The target is a DUF2267 domain-containing protein from Nostocales.

Target sequence: MEYEQFLDAASQLPFIPDRETADAAVKAVLGILASKLDEEQAHQLTDNLPEPLNYQRLHSHQARKLPISADEYIAVICEQFKLDDIQASELIQETLRVTKEAVKDKIQELTSRLPADWSALIEAA

Starting nanobody binder, numbered sequentially rather than by an antibody scheme: QVQLVESGGGSVQAGGSLRLSCAASGSRLRRYIFGWFRQAPGKEREGVAALIAVTGETYYADSVKGRFTVSLDNAKNTVYLQMNSLKPEDTALYYCAARYPFFSGPLDSEKYHYWGQGTQVTVSA

Computed backbone of the complex, before any changes:
């Protein structure tokens, strides 16, 4: 799994204007997910992702879990990228789809310890 | 992209039953929330029922709880609305709709962006 596949998925969305924005969006989506996870789970996620999607880049901002709901996750992406909730949902879904391809069966282990709203969001991707 | 085609509408006496069908087509249909909405002449469209495809979780408007049941047949990619104990007040054009997972407001029509053409239900006193 190459990082270019993450960028390609994001860049296919008509509201993502360029590759620089796709790069920022992928990192934001996965950074929030990694920060929702505890330290052990964040390593499980990032150890299966291509560079530059490593633990230090995605989880380096905080050592503690981010206490947000799946709806708040969407809202943060809306605000950060000036998207409506449909657009933000599409961006999250496409990024998580490629993430699931990268981590394969390990995604089940990661989602088993998440709240039901997060698990459903990831399973739907 | 998802495409939605409703069927099963018709006329029935009060106290009767009808089952609406919504044939869904497209890729990765389990990523969606499916909703049933209705609009009576001169009234605003209102949410009736919704189902999260990936989890099977359902939501109902208070006015239909205990009388209506939403379900999904994954093999046929068809969402059903079983309507029992029908009342004249249930007379409306019924729409099937789909959205990305966004767990607040499952009956909020403004959150849905894929819509069927509607099927008429008429309940005689």
């Amino acid at each position: 799994m190459e990082y270019e596949q993450f960028l390609d998925a994001a860049s296919q969305l008509p509201f993502i204007p360029d590759r620089e924005t796709a790069d920022a969006a992928v990192k934001a989506v996965l950074g929030i997910l990694a920060s929702k996870l505890d330290e052990e789970q964040a390593h499980q996620l990032t150890d299966n992702l291509p560079e530059p999607l490593n633990y230090q880049r995605l989880h380096s901002h905080q050592a503690r879990k981010l206490p947000i709901s799946a709806d708040e996750y969407i809202a943060v992406i809306c605000e950060q990228f000036k998207l409506d909730d449909i657009q933000a949902s599409e961006l999250i879904q496409e990024t998580l789809r490629v993430t699931k391809e990268a981590v394969k069966d390990k995604i089940q282990e990661l989602t088993s310890r998440l709240p039901a709203d997060w698990s459903a969001l990831i399973e739907a991707a | 992209q998802v495409q939605l085609v409703e069927s099963g509408g018709g006329s029935v006496q009060a106290g009767g039953s009808l089952r609406l069908s919504c044939a869904a087509s497209g890729s990765r249909l389990r990523r969606y929330i499916f909703g049933w909405f209705r609009q009576a002449p001169g009234k605003e469209r209102e949410g009736v029922a919704a189902l999260i495809a990936v989890t099977g979780e359902t939501y109902y408007a208070d006015s239909v709880k205990g009388r209506f049941t939403v379900s999904l047949d994954n093999a046929k990619n068809t969402v059903y609305l079983q309507m029992n104990s029908l009342k004249p007040e249930d007379t409306a054009l019924y729409y099937c709709a789909a959205r990305y997972p966004f767990f607040s407001g499952p009956l909020d029509s403004e959150k849905y962006h894929y819509w069927g053409q509607g099927t008429q239900v008429t309940v005689s006193a």

All structures and outcomes here come from computed predictions, not measurements.

## Mutant 1

Q: The binder's R30 (CDR1) grazes the target's A124, and its F102 (CDR3) packs against the target's D71 and I74. Does R30Q with F102A loosen the predicted hold?

A: Yes, and no reliable pose emerges. Losing the ring may cost packing, but either substitution could be responsible.

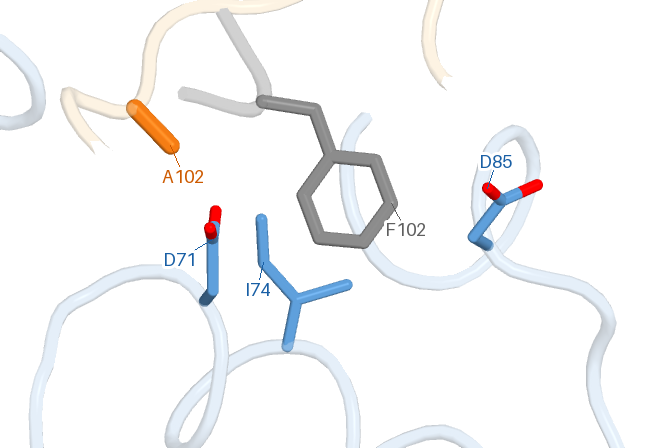
F102A, with the old side chain gray, the new one orange, and target residues D71, I74 and D85 blue. These views use one predicted model apiece and draw its polar contacts as dashes; the text follows the consensus of the predictions, so the two can differ.

## Mutant 2

Q: Next to F102, the binder's S104 hydrogen-bonds to the target's D71 through both backbone and side chain. F102Y with S104Y: gain, loss or wash?

A: A large predicted loss, with the pose uncertain. Tyrosine may be too bulky to replace serine's short reach to D71, though the two effects cannot be separated.

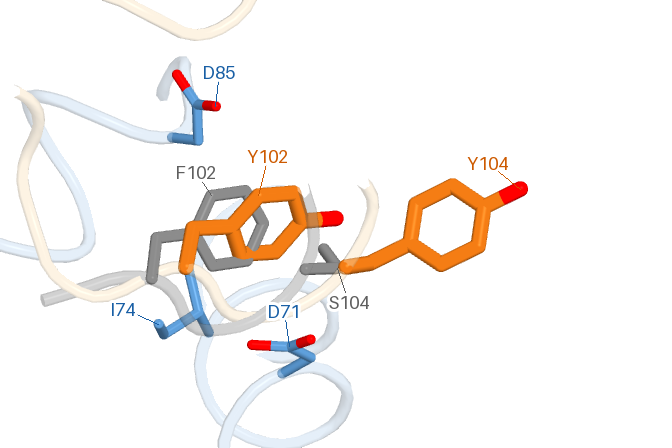
F102Y and S104Y near target D71, I74 and D85.

## Mutant 3

Q: Is F102S alone, removing the ring that meets the target's D71 and I74, a neutral change?

A: No, it is predicted to be detrimental, and the binder cannot be placed with confidence. A small polar side chain probably cannot cover I74's hydrophobic surface.

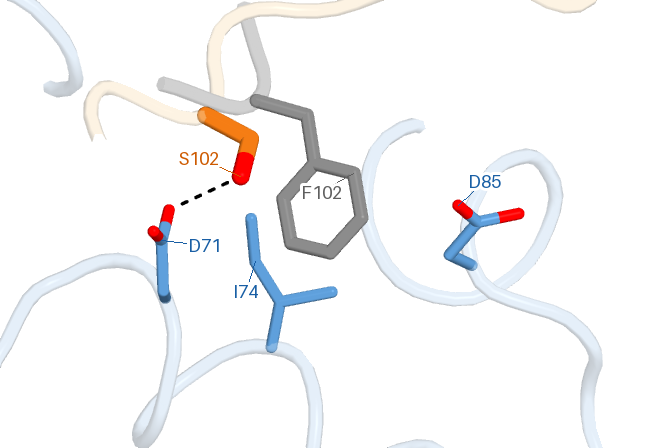
F102S near target D71, I74 and D85.

## Mutant 4

Q: The binder's R31 (CDR1) forms a salt bridge with the target's E94. What verdict does R31L earn together with F102M, on the I74 patch?

A: Very unfavourable: predicted binding falls sharply, without a dependable pose. Leucine cannot pair with E94 and methionine lacks a flat ring; either may matter.

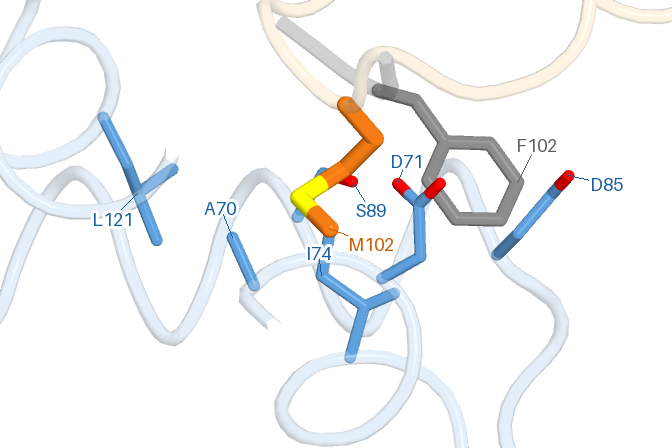
F102M laid onto the earlier pose, near target D71, I74 and L121.

## Mutant 5

Q: The binder's K111 (CDR3) makes a salt bridge with the target's D85. Would K111R bind any differently from the working design?

A: Essentially no differently, in the prediction. Arginine keeps the bridge, suggesting that either positive side chain serves. The starting sequence remains the working design.

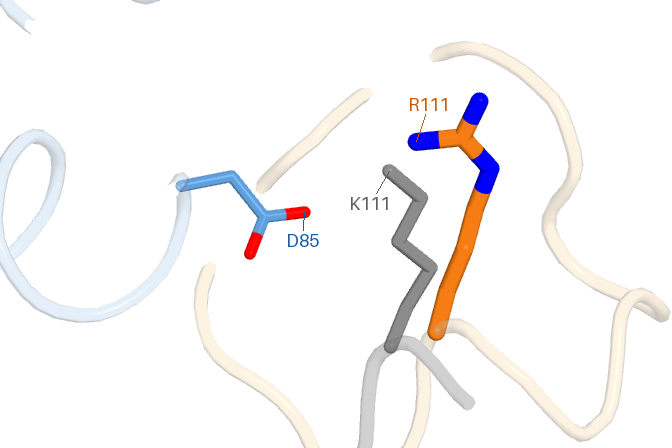
K111R beside target D85.

## Mutant 6

Q: The binder's V54 (CDR2) rests against the target's E123 and A124, and F102 against D71 and I74. Briefly: V54F with F102H, and binding?

A: They greatly impair predicted binding and leave the pose unresolved. Phenylalanine may crowd the helix, while histidine offers I74 a smaller, more polar ring.

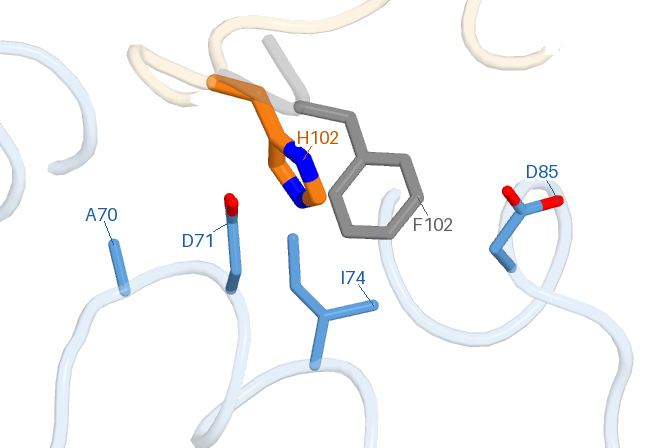
F102H near target A70, D71, I74 and D85.

## Mutant 7

Q: The binder's H113 (CDR3) lies against the target's I86. Does H113S, paired with V54F at the E123 and A124 contact, reduce the hold?

A: Yes, the predicted hold drops steeply, with no trustworthy pose. Both V54F mutants fare badly, which fits crowding, but serine may also leave I86 uncovered.

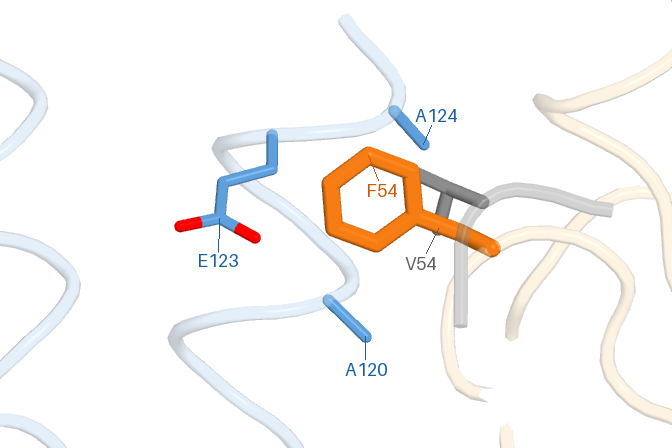
V54F near target A120, E123 and A124.

## Mutant 8

Q: The binder's R28 (CDR1) presses against the target's R97, another positive residue, while F102 covers D71 and I74. R28G with F102W: gain, loss or wash?

A: A predicted gain, and this becomes the working design. G28 makes no steady contact, W102 keeps both packing partners, and the binder's P101 now touches the target's L121. Relief of charge repulsion, a broader ring, or both could explain it.

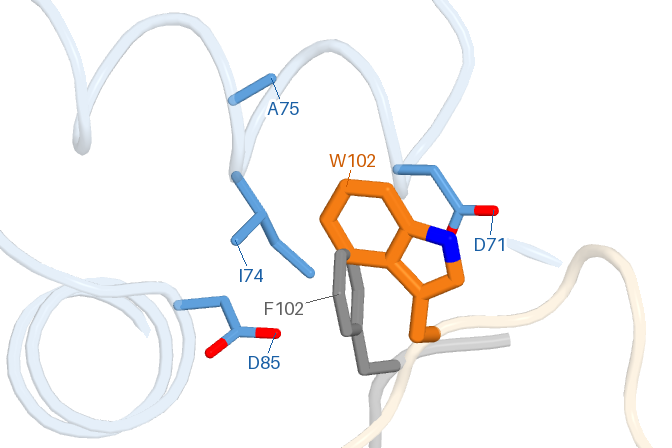
F102W near target D71, I74, A75 and D85.

## Mutant 9

Q: The binder's R99 (CDR3) has no stable contact with the target in the working design. Is R99K neutral?

A: No, predicted binding weakens. Lysine makes no steady contact either, and the binder's W102 gains packing against the target's D85. These contacts do not explain the loss.

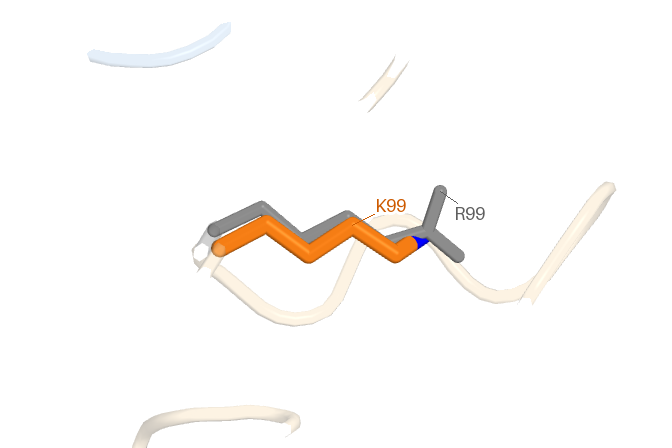
R99K, with no target residue close enough to draw.

## Mutant 10

Q: The binder's P101 (CDR3) touches the target's L121. What is the verdict on P101L?

A: Very favourable: predicted binding rises sharply, and P101L joins the working design. Leucine reaches the target's A120 as well as L121, although the binder's F103 loses its L121 contact. The longer nonpolar side chain probably fills this hydrophobic patch better; removing proline may also free the loop.

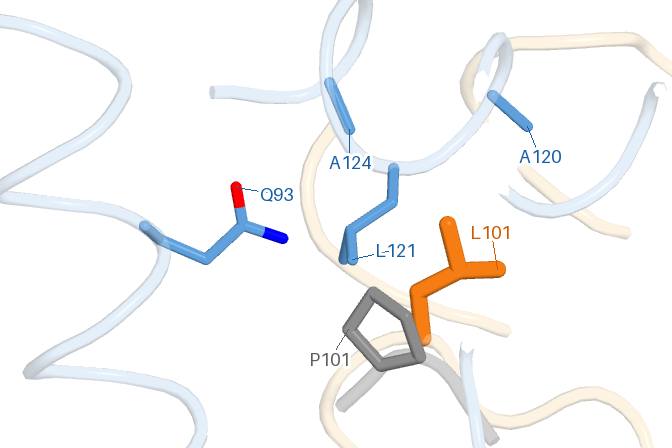
P101L near target Q93, A120, L121 and A124.

## Mutant 11

Q: The binder's R31 now packs against the target's Q93 and A124 and pairs with E94, despite lying near the positive R97. Would R31Y bind any differently?

A: Yes, far more weakly by prediction, and without a settled pose. The salt bridge probably outweighs the nearby repulsion, consistent with the earlier mutant containing R31L.

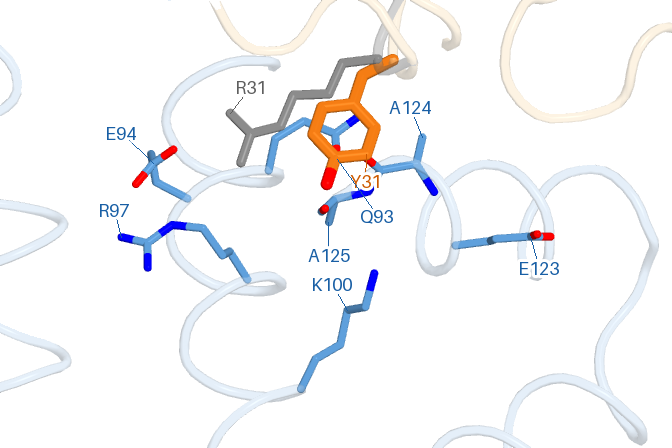
R31Y laid onto the earlier pose, near target Q93, E94, R97 and A124.

## Mutant 12

Q: The binder's Y100 (CDR3) packs against the target's I86, S89 and E90 and hydrogen-bonds to E90; L101 covers A120 and L121. Briefly: Y100N with L101Y, and binding?

A: They severely impair modelled binding. N100 makes only a hydrogen bond to I86's backbone, and Y101 touches only L121. The binder also loses R30's packing on the target's A124, W102's hydrogen bond to D71 and F103's packing on A70. The loop seems to sit less snugly, through either substitution or both.

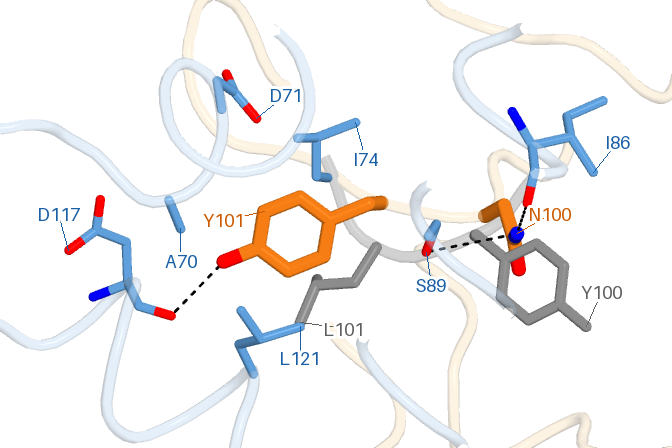
L101Y and Y100N near target I86, S89, D117 and L121.

## Mutant 13

Q: The binder's H113 now hydrogen-bonds to the target's D85 as well as touching I86. Does H113Q loosen the hold?

A: Yes, the computed hold is reduced. Glutamine keeps the I86 contact but not the D85 bond. The binder's Y100 also loses its bond to the target's E90, while F103 regains L121. Histidine's rigid ring may position these polar contacts better.

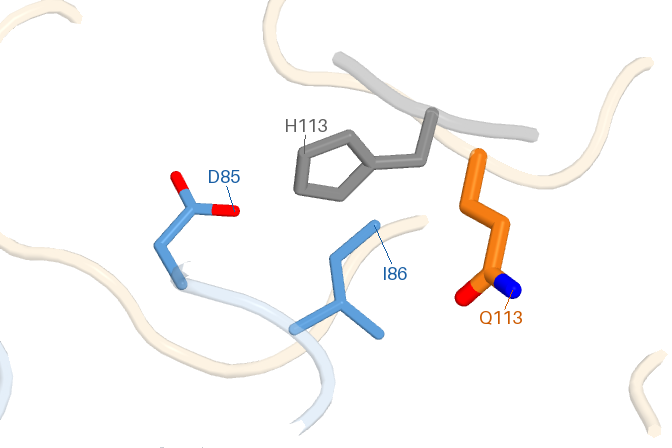
H113Q beside target D85 and I86.

## Mutant 14

Q: The binder's V54 now touches the target's A120, E123 and A124. Its F103 (CDR3) packs against A70, D71, D117 and A120, with a backbone hydrogen bond to D71. V54W with F103N: gain, loss or wash?

A: A large predicted loss, with no convincing pose. Tryptophan may crowd position 54, and asparagine probably cannot replace phenylalanine's broad packing.

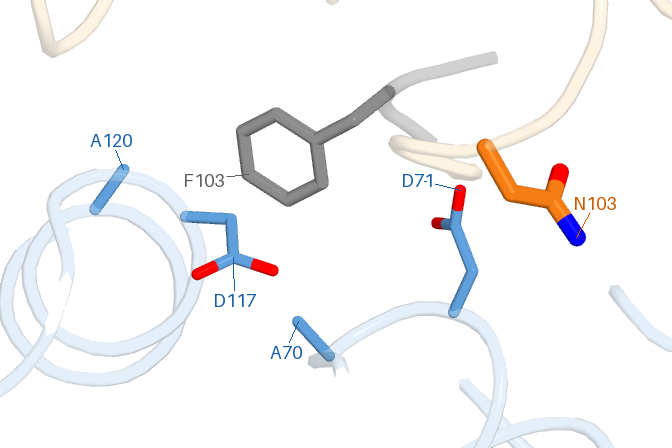
F103N near target A70, D71, D117 and A120.

## Mutant 15

Q: The binder's R30, near the target's positive K100, packs against A124 and hydrogen-bonds to the backbone of A124 and A125; R31 pairs with E94. Is R30K with R31W neutral?

A: No, it is predicted to be highly detrimental, and the pose is uncertain. Tryptophan cannot form the salt bridge, and lysine may not reproduce arginine's hydrogen bonds.

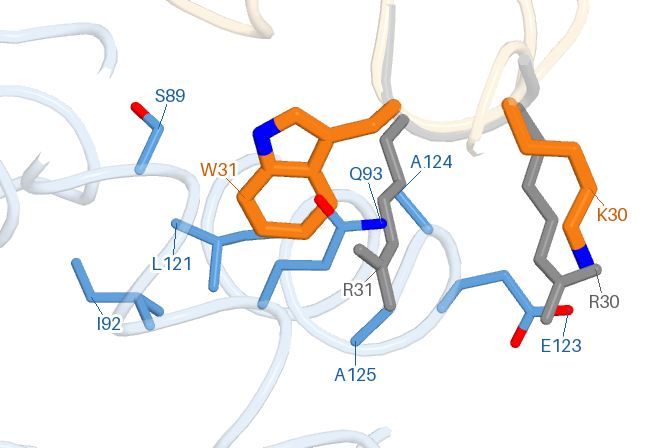
R31W and R30K near target Q93, L121, A124 and A125.

## What the target wants

The best design carries R28G, P101L and F102W. It has a confidently modelled interface and is predicted to bind far better than the start.

Final sequence: QVQLVESGGGSVQAGGSLRLSCAASGSGLRRYIFGWFRQAPGKEREGVAALIAVTGETYYADSVKGRFTVSLDNAKNTVYLQMNSLKPEDTALYYCAARYLWFSGPLDSEKYHYWGQGTQVTVSA

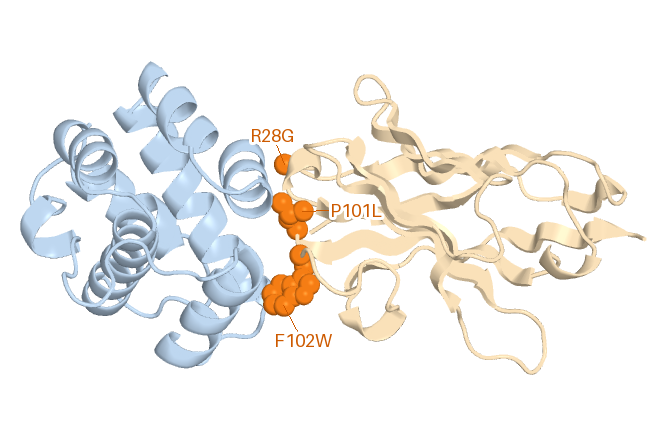
The final complex, target pale blue and binder pale orange, with side chains that differ from the start as orange spheres.

The predictions favor a CDR3 that lays large, mostly nonpolar side chains across the target's helices: Y100 on I86, S89 and E90, L101 on A120 and L121, W102 on D71 and I74, and F103 on A70, D117 and A120. Leucine at 101 is the clearest single gain.

Polar contacts surround this core. The binder's R31 pairs with the target's E94, R30 bonds to the C-terminal backbone, and S104 bonds to D71. The target's D85 receives a hydrogen bond from H113 and, in the final model, a salt bridge from R99. Lysine and arginine appear interchangeable at binder position 111, but not at 99.

The predictions argue against uncharged replacements for the binder's R31, serine at 102 and glutamine at 113. On the weaker evidence of paired substitutions, they also disfavor bulky rings at 54 and 104, asparagine at 100 or 103, and a positive charge at 28 facing the target's R97.